Engineer: A tryptophan sits in a loop of this site, alongside helices bearing both charged and nonpolar side chains. The target is an OmpR/PhoB-type domain-containing protein from Bacillota, possibly just one domain of it.

Target sequence: MDSNARTASIDGCELKLKNKEFELLLFLLRHPNQVFSREDLYEMIWGLESMGDNITVAVHINRLREKIEKDPSEPEYIQTVWGVGYRLRIV

Starting minibinder: MEEEIEKLVNRYKKALFSDPEYRDEILEEMFRDVFEFLLNGGSEKGFKKLIKKHKKIAKKLKDKKLKRRAKANIWLIKDIYYDYLKMKEALANQ

Co-folded model of the target and the binder:
Amino acid sequence: MDSNARTASIDGCELKLKNKEFELLLFLLRHPNQVFSREDLYEMIWGLESMGDNITVAVHINRLREKIEKDPSEPEYIQTVWGVGYRLRIV
Amino acid sequence: MEEEIEKLVNRYKKALFSDPEYRDEILEEMFRDVFEFLLNGGSEKGFKKLIKKHKKIAKKLKDKKLKRRAKANIWLIKDIYYDYLKMKEALANQ
Repeated sequence: MDSNARTASIDGCELKLKNKEFELLLFLLRHPNQVFSREDLYEMIWGLESMGDNITVAVHINRLREKIEKDPSEPEYIQTVWGVGYRLRIV
Repeated sequence: MEEEIEKLVNRYKKALFSDPEYRDEILEEMFRDVFEFLLNGGSEKGFKKLIKKHKKIAKKLKDKKLKRRAKANIWLIKDIYYDYLKMKEALANQ
């Protein structure tokens, strides 16, 4: 495992993720099918004392979709729930 | 309106070809610019035009990695629009 990269496996495929990408994916995997607001995810992953805002969450969701979705324009795993937030869908 | 849309499309193209080192910052700037566009009189029609232009760019790309990136960036723009609608609904309820 690289010192600044974390590795995750989905369907037997290894993914190279940056630290916050990994933490976000892991959090969603531990709460499958549960919807979290962008604000909730920011607080849980970046913490309450962080200087950033919830736009960082949207950017990280974008990066995750690029890496794990078969078609990032039609995401099947990391879904936007209109008016609420994001979830990881598992059958 | 048209000038604003062209600026946003150019920002998207910049984000699409950016080095990984700078991509987060460029994407955050794009997020803020699209959100500001919507706040400053951007319409649903303007947003749909934005999406259409971005989909056209993604469709023309041959590089598999760039195509995947373009598709993900389109969804980022949709997420921004959802955030704008949520905020607009909250303001209407005051």

How do they meet?

Analyst: The binder's second helix lies against target Ile55 and Val59, while its fourth reaches from target Glu66 to that tryptophan, Trp82. All structures and binding effects here are computed estimates, untested by experiment. Each variant is compared with the parent, the best design so far.

Engineer: What about p.Glu28Gly, p.Arg68Lys and p.Ala72Ser together? Binder Glu28 touches target Ile55 and Thr56, Arg68 hydrogen-bonds to the target backbone at Glu66, Glu69 and Lys70, and Ala72 rests against target Glu66.

Analyst: The modelled interaction gets weaker, with no reliable placement for the binder. Glycine may loosen the helix, and lysine offers fewer hydrogen-bond donors, but the effects cannot be separated.

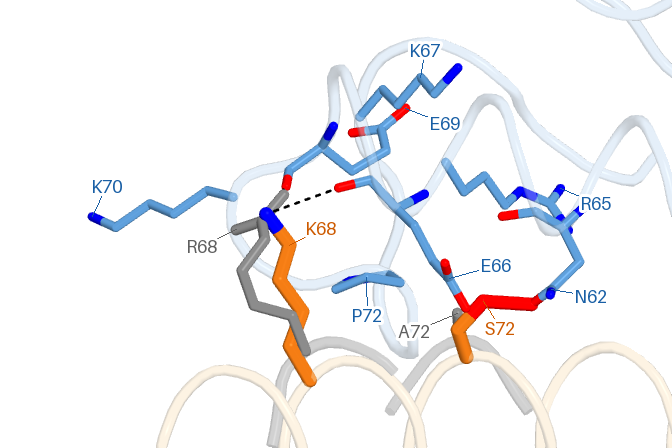
Binder p.Arg68Lys and p.Ala72Ser near target Glu66 and Pro72, with old side chains gray, new ones orange and target residues blue. Each close-up shows one of several predicted models, with close polar atoms joined by dashes; the text goes by what most predictions agree on, which may be fewer bonds.

Engineer: And p.Trp75Met? The binder's tryptophan lies against target Pro75.

Analyst: The modelled interaction gets much stronger, and this becomes the parent. Methionine touches target Ser73 as well as Pro75. A flexible chain probably fits this loop better than a broad, rigid ring.

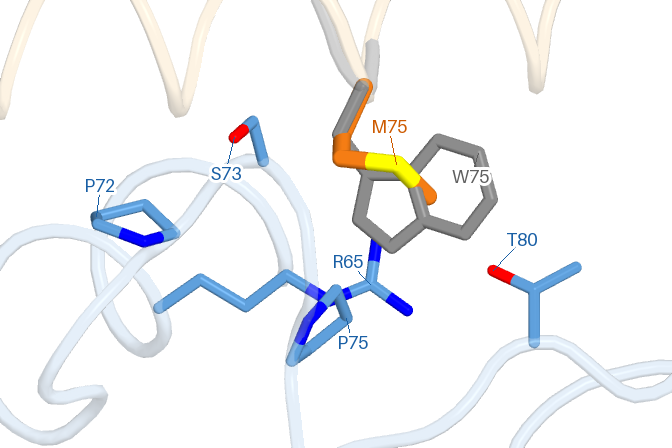
Binder p.Trp75Met beside target Ser73 and Pro75.

Engineer: What does p.Arg68Phe do to the arginine that bonds to the target backbone?

Analyst: It is computed to be strongly unfavorable, and the binding geometry becomes uncertain. Phenylalanine cannot donate those hydrogen bonds, and its ring may be hard to accommodate.

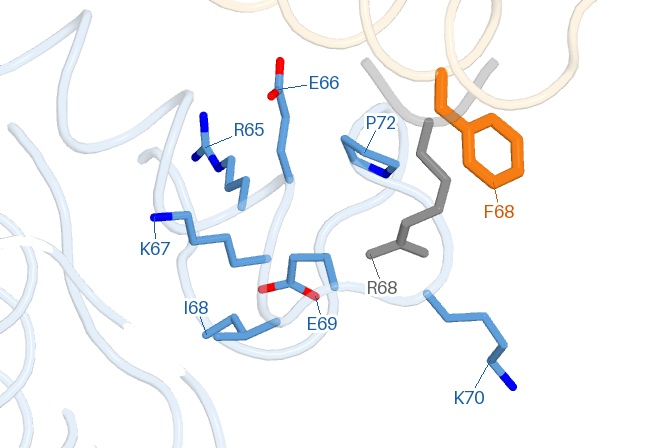
Binder p.Arg68Phe near target Glu66, Glu69 and Lys70.

Engineer: Take p.Phe31Leu, p.Arg68Trp and p.Arg69Trp. Besides Arg68, these replace binder Phe31, against target Ile55 and Ala58, and Arg69, salt-bridged to target Glu66.

Analyst: The modelled interaction gets far weaker, leaving no dependable pose. Trading positive charges for bulky rings beside an acidic patch is a plausible cause, though the leucine may contribute.

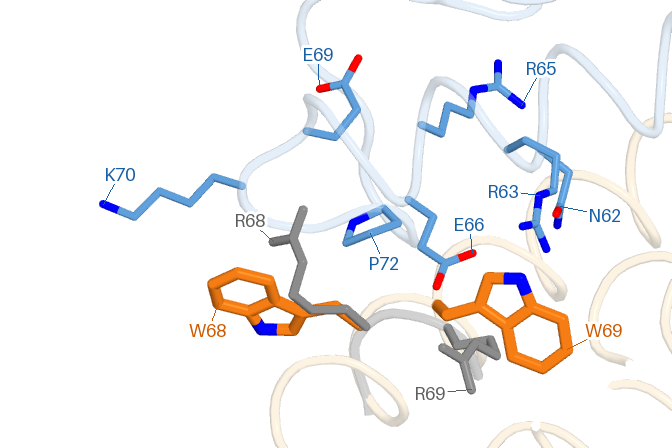
Binder p.Arg68Trp and p.Arg69Trp, overlaid on the parent's pose near target Glu66 and Glu69.

Engineer: How does p.Asp79Glu fare? The binder's aspartate pairs with target Arg65 and hydrogen-bonds to Thr80 and Tyr86.

Analyst: The modelled interaction is essentially unchanged, so the parent stays. Glutamate keeps those partners and reaches target Arg38 and Trp82. Losses elsewhere, including binder Lys71's salt bridge to target Asp71, may offset the gain.

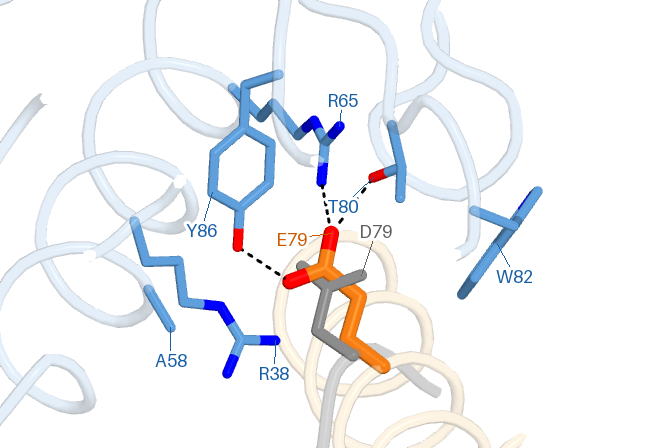
Binder p.Asp79Glu among target Arg38, Arg65, Trp82 and Tyr86.

Engineer: Consider p.Phe17Leu, p.Ala72Ser and p.Met75Phe. Binder Phe17 has no lasting target contact, Ala72 meets target Asn62 and Glu66, and Met75 lies on the Ser73 loop.

Analyst: Together they are computed to be unfavorable. Serine hydrogen-bonds to target Asn62, and the new phenylalanine extends to target Arg65 and Trp82. Those added contacts don't explain the decline, although both rings seen at binder position 75 accompany poorer predictions than methionine.

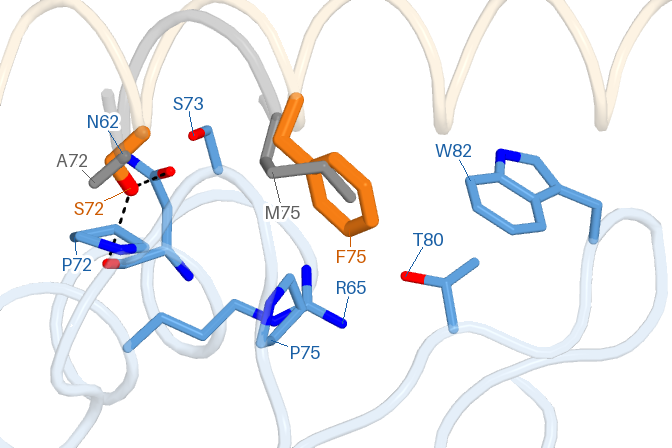
Binder p.Met75Phe and p.Ala72Ser near target Asn62, Pro75 and Trp82.

Engineer: What happens with p.Arg68Leu, at the arginine bonded to the target backbone?

Analyst: The predicted interaction holds about level, and the parent is retained. Leucine gives up the hydrogen bonds and nestles against target Pro72. Those bonds thus appear replaceable, suggesting that phenylalanine's trouble lies in its shape.

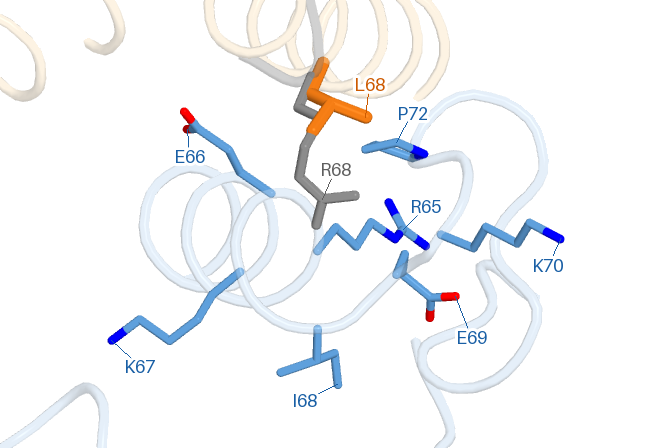
Binder p.Arg68Leu beside target Glu66 and Pro72.

Engineer: And p.Ser43Asp, at a binder loop serine with no persistent target contact?

Analyst: It is computed to be neutral and is not kept. Aspartate also stays clear of the target, so its charge presumably matters little.

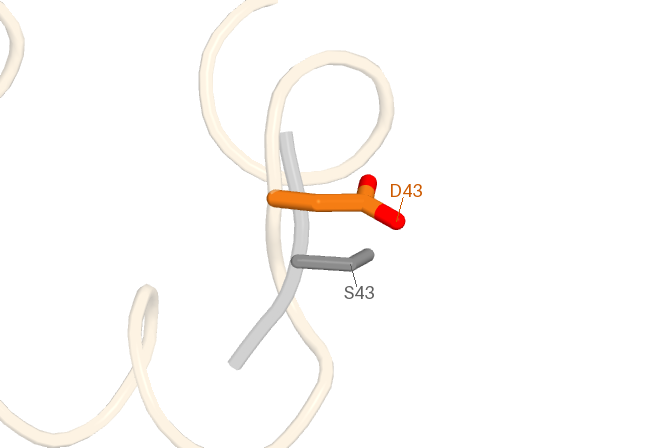
Binder p.Ser43Asp, with no target residue near enough to show.

Engineer: What about p.Leu27His? The binder's leucine leans on target Val59.

Analyst: Here the modelled interaction gets weaker. Histidine hydrogen-bonds to target Arg63 instead, and binder Asp24 also leaves Val59. The new polar contact probably repays too little of the lost nonpolar cover.

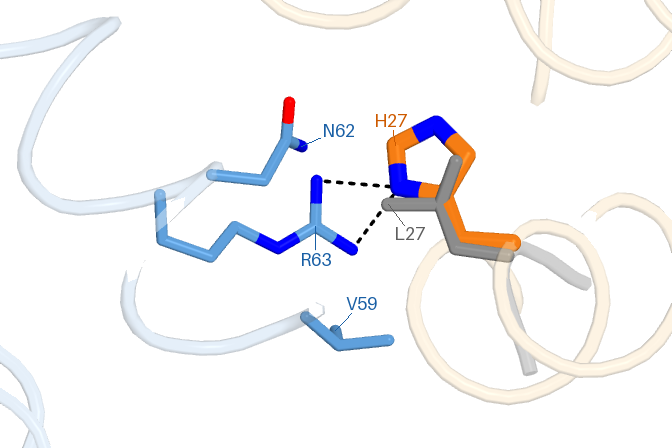
Binder p.Leu27His near target Val59 and Arg63.

Engineer: Now p.Pro20Trp, p.Leu27Val and p.Arg69Lys. Binder Pro20 grazes target Lys18, Leu27 covers target Val59, and Arg69 pairs with target Glu66.

Analyst: The combination is computed to be unfavorable. Valine and lysine keep their predecessors' partners, while tryptophan finds no stable one. Binder Phe31 loses target Ile55, hinting at disturbed packing, but no single mutation can be blamed.

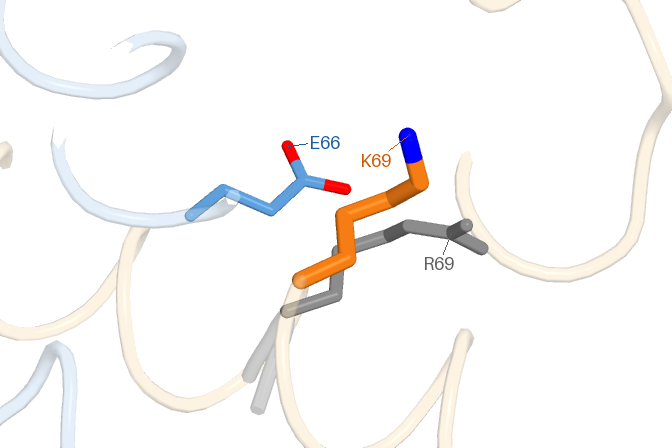
Binder p.Arg69Lys beside target Glu66.

Engineer: How about p.Glu28Gln, p.Phe31Leu and p.Tyr82Glu? Binder Glu28 and Phe31 both touch target Ile55, Phe31 also meets Ala58, and binder Tyr82 sits against target Trp82.

Analyst: A much weaker modelled interaction results, with no trustworthy pose. Removing aromatic packing at separate patches could explain it, though their individual shares are unknown.

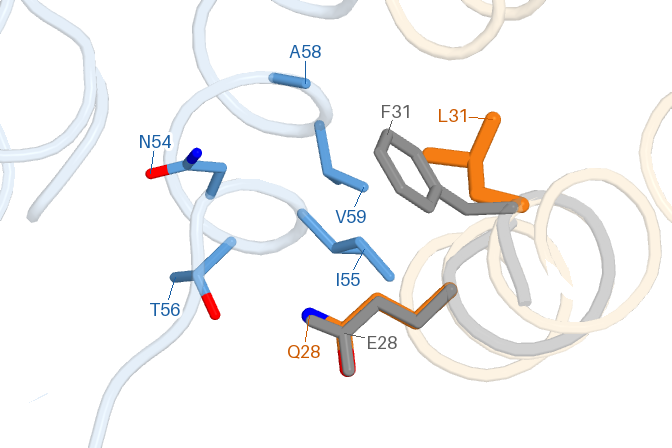
Binder p.Phe31Leu and p.Glu28Gln near target Ile55 and Ala58.

Engineer: And p.Lys71Arg? The binder's lysine pairs with target Asp71 and touches Pro72 and Ser73.

Analyst: The modelled interaction hardly moves, so the parent stands. Arginine preserves those contacts and adds a hydrogen bond to Ser73. Either long, positive side chain seems adequate.

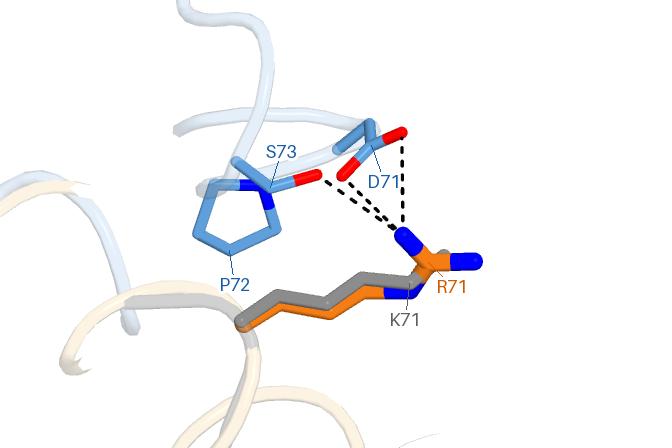
Binder p.Lys71Arg beside target Asp71, Pro72 and Ser73.

Engineer: What of p.Leu16Ala, p.Lys55Glu and p.Asp79Glu? Binder Leu16 and Lys55 make no steady target contact, while Asp79 engages target Arg65, Thr80 and Tyr86.

Analyst: They are computed to be highly favorable, and all are carried into the new parent. The pose shifts, bringing in the binder's first helix: Ala16 touches target Val59 and hydrogen-bonds through its backbone to Arg63. Binder Arg11 pairs with target Asp53, and binder Tyr12 bonds to target Arg38. Binder Glu79 again adds target Arg38 and Trp82, while Glu55 makes no lasting contact.

The smaller alanine may let that helix approach, and p.Asp79Glu alone is neutral, but no variant isolates the cause.

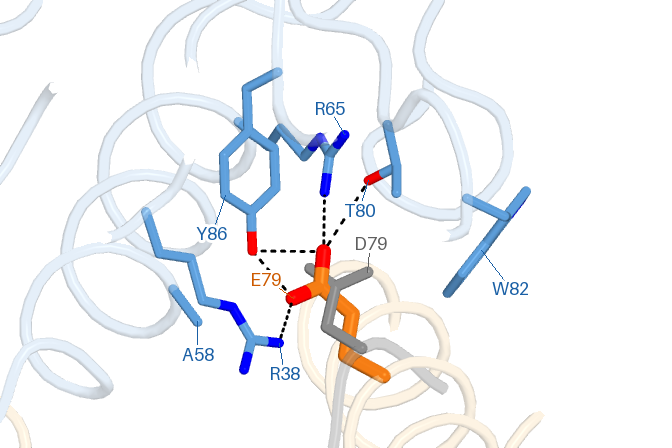
Binder p.Asp79Glu among target Arg38, Arg65, Thr80 and Tyr86.

Engineer: From that parent, what does p.Ala72Ile do? The binder's alanine rests on target Glu66.

Analyst: The modelled interaction gets weaker. Isoleucine adds contact with target Asn62, Arg65 and Pro72, but binder Ala16 loses target Val59, and binder Glu79 loses its bridge to Arg65. The branched chain may wedge the surfaces out of alignment.

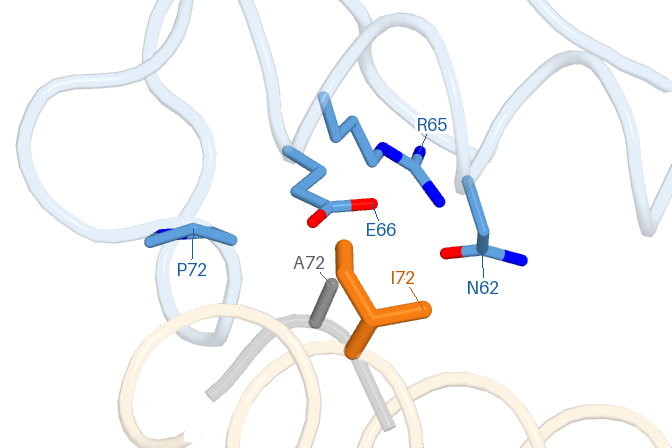
Binder p.Ala72Ile among target Asn62, Arg65, Glu66 and Pro72.

Engineer: Take p.Arg11Ile, p.Ile74Gln and p.Glu79Met. Binder Arg11 meets target Asp53 and Ile55, Ile74 touches target Ser73, and Glu79 bridges target Arg38 and Arg65 while bonding to Thr80 and Tyr86.

Analyst: This set is computed to be unfavorable. Glutamine still touches Ser73, while isoleucine and methionine offer only packing where there were salt bridges. Losing that charge pairing is the likely cost, though its share at each position is unresolved.

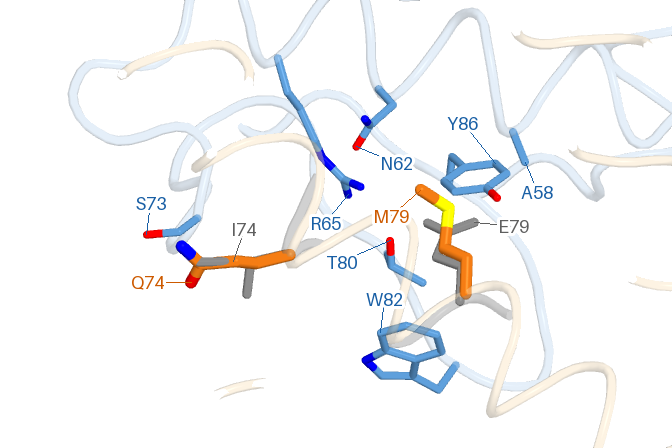
Binder p.Glu79Met and p.Ile74Gln near target Ser73, Trp82 and Tyr86.

Engineer: And p.Arg11Leu, p.Glu21Arg and p.Ala72Val? Binder Arg11 pairs with target Asp53, binder Glu21 with target Lys18, and Ala72 touches target Glu66.

Analyst: The modelled interaction gets substantially weaker. Leucine retains only target Ile55, the new arginine sits near the like charge of target Lys67, and valine reaches target Asn62 and Pro72. Lost salt bridges, repulsion and crowding may all contribute.

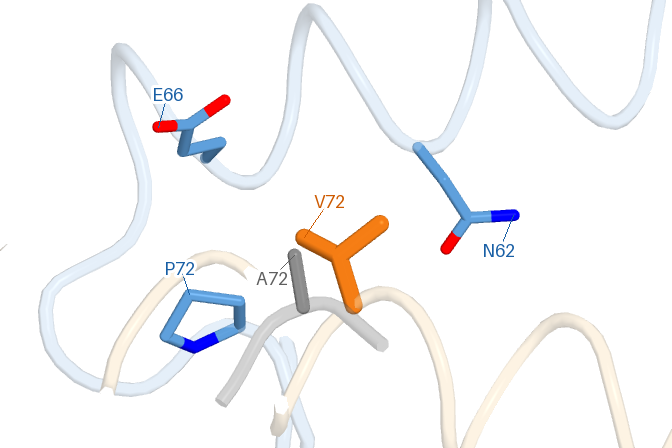
Binder p.Ala72Val beside target Asn62, Glu66 and Pro72.

Engineer: Which design comes out best?

Analyst: The one carrying p.Leu16Ala, p.Lys55Glu, p.Trp75Met and p.Asp79Glu. Its predicted interaction is far stronger than the starting design's, with a confidently modelled interface.

Final sequence: MEEEIEKLVNRYKKAAFSDPEYRDEILEEMFRDVFEFLLNGGSEKGFKKLIKKHEKIAKKLKDKKLKRRAKANIMLIKEIYYDYLKMKEALANQ

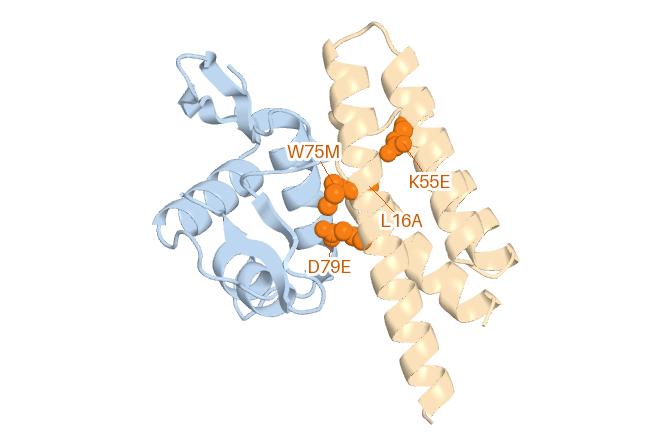
The final complex, with the target pale blue, the binder pale orange and side chains that differ from the start as orange spheres.

Engineer: So what does this target want from a binder?

Analyst: The predictions favor flexible methionine at binder position 75, against target Ser73 and Pro75, and small alanine at 72. They favor an acid at 79, facing target Arg65, Thr80 and Tyr86. With less direct evidence, they also favor alanine at 16 against target Val59 and an aromatic at 82 against target Trp82.

Charges are complementary in the best model: binder Arg11 and Arg69 face target Asp53 and Glu66, while binder Asp19 and Glu21 face target Lys18. Before the pose shift, binder position 68 tolerates arginine or leucine, and 71 lysine or arginine.

The predictions argue against aromatic rings at binder positions 68 and 75, branched side chains at 72, and removing the charges at 11 and 79, although several of these lessons rest on combined mutations.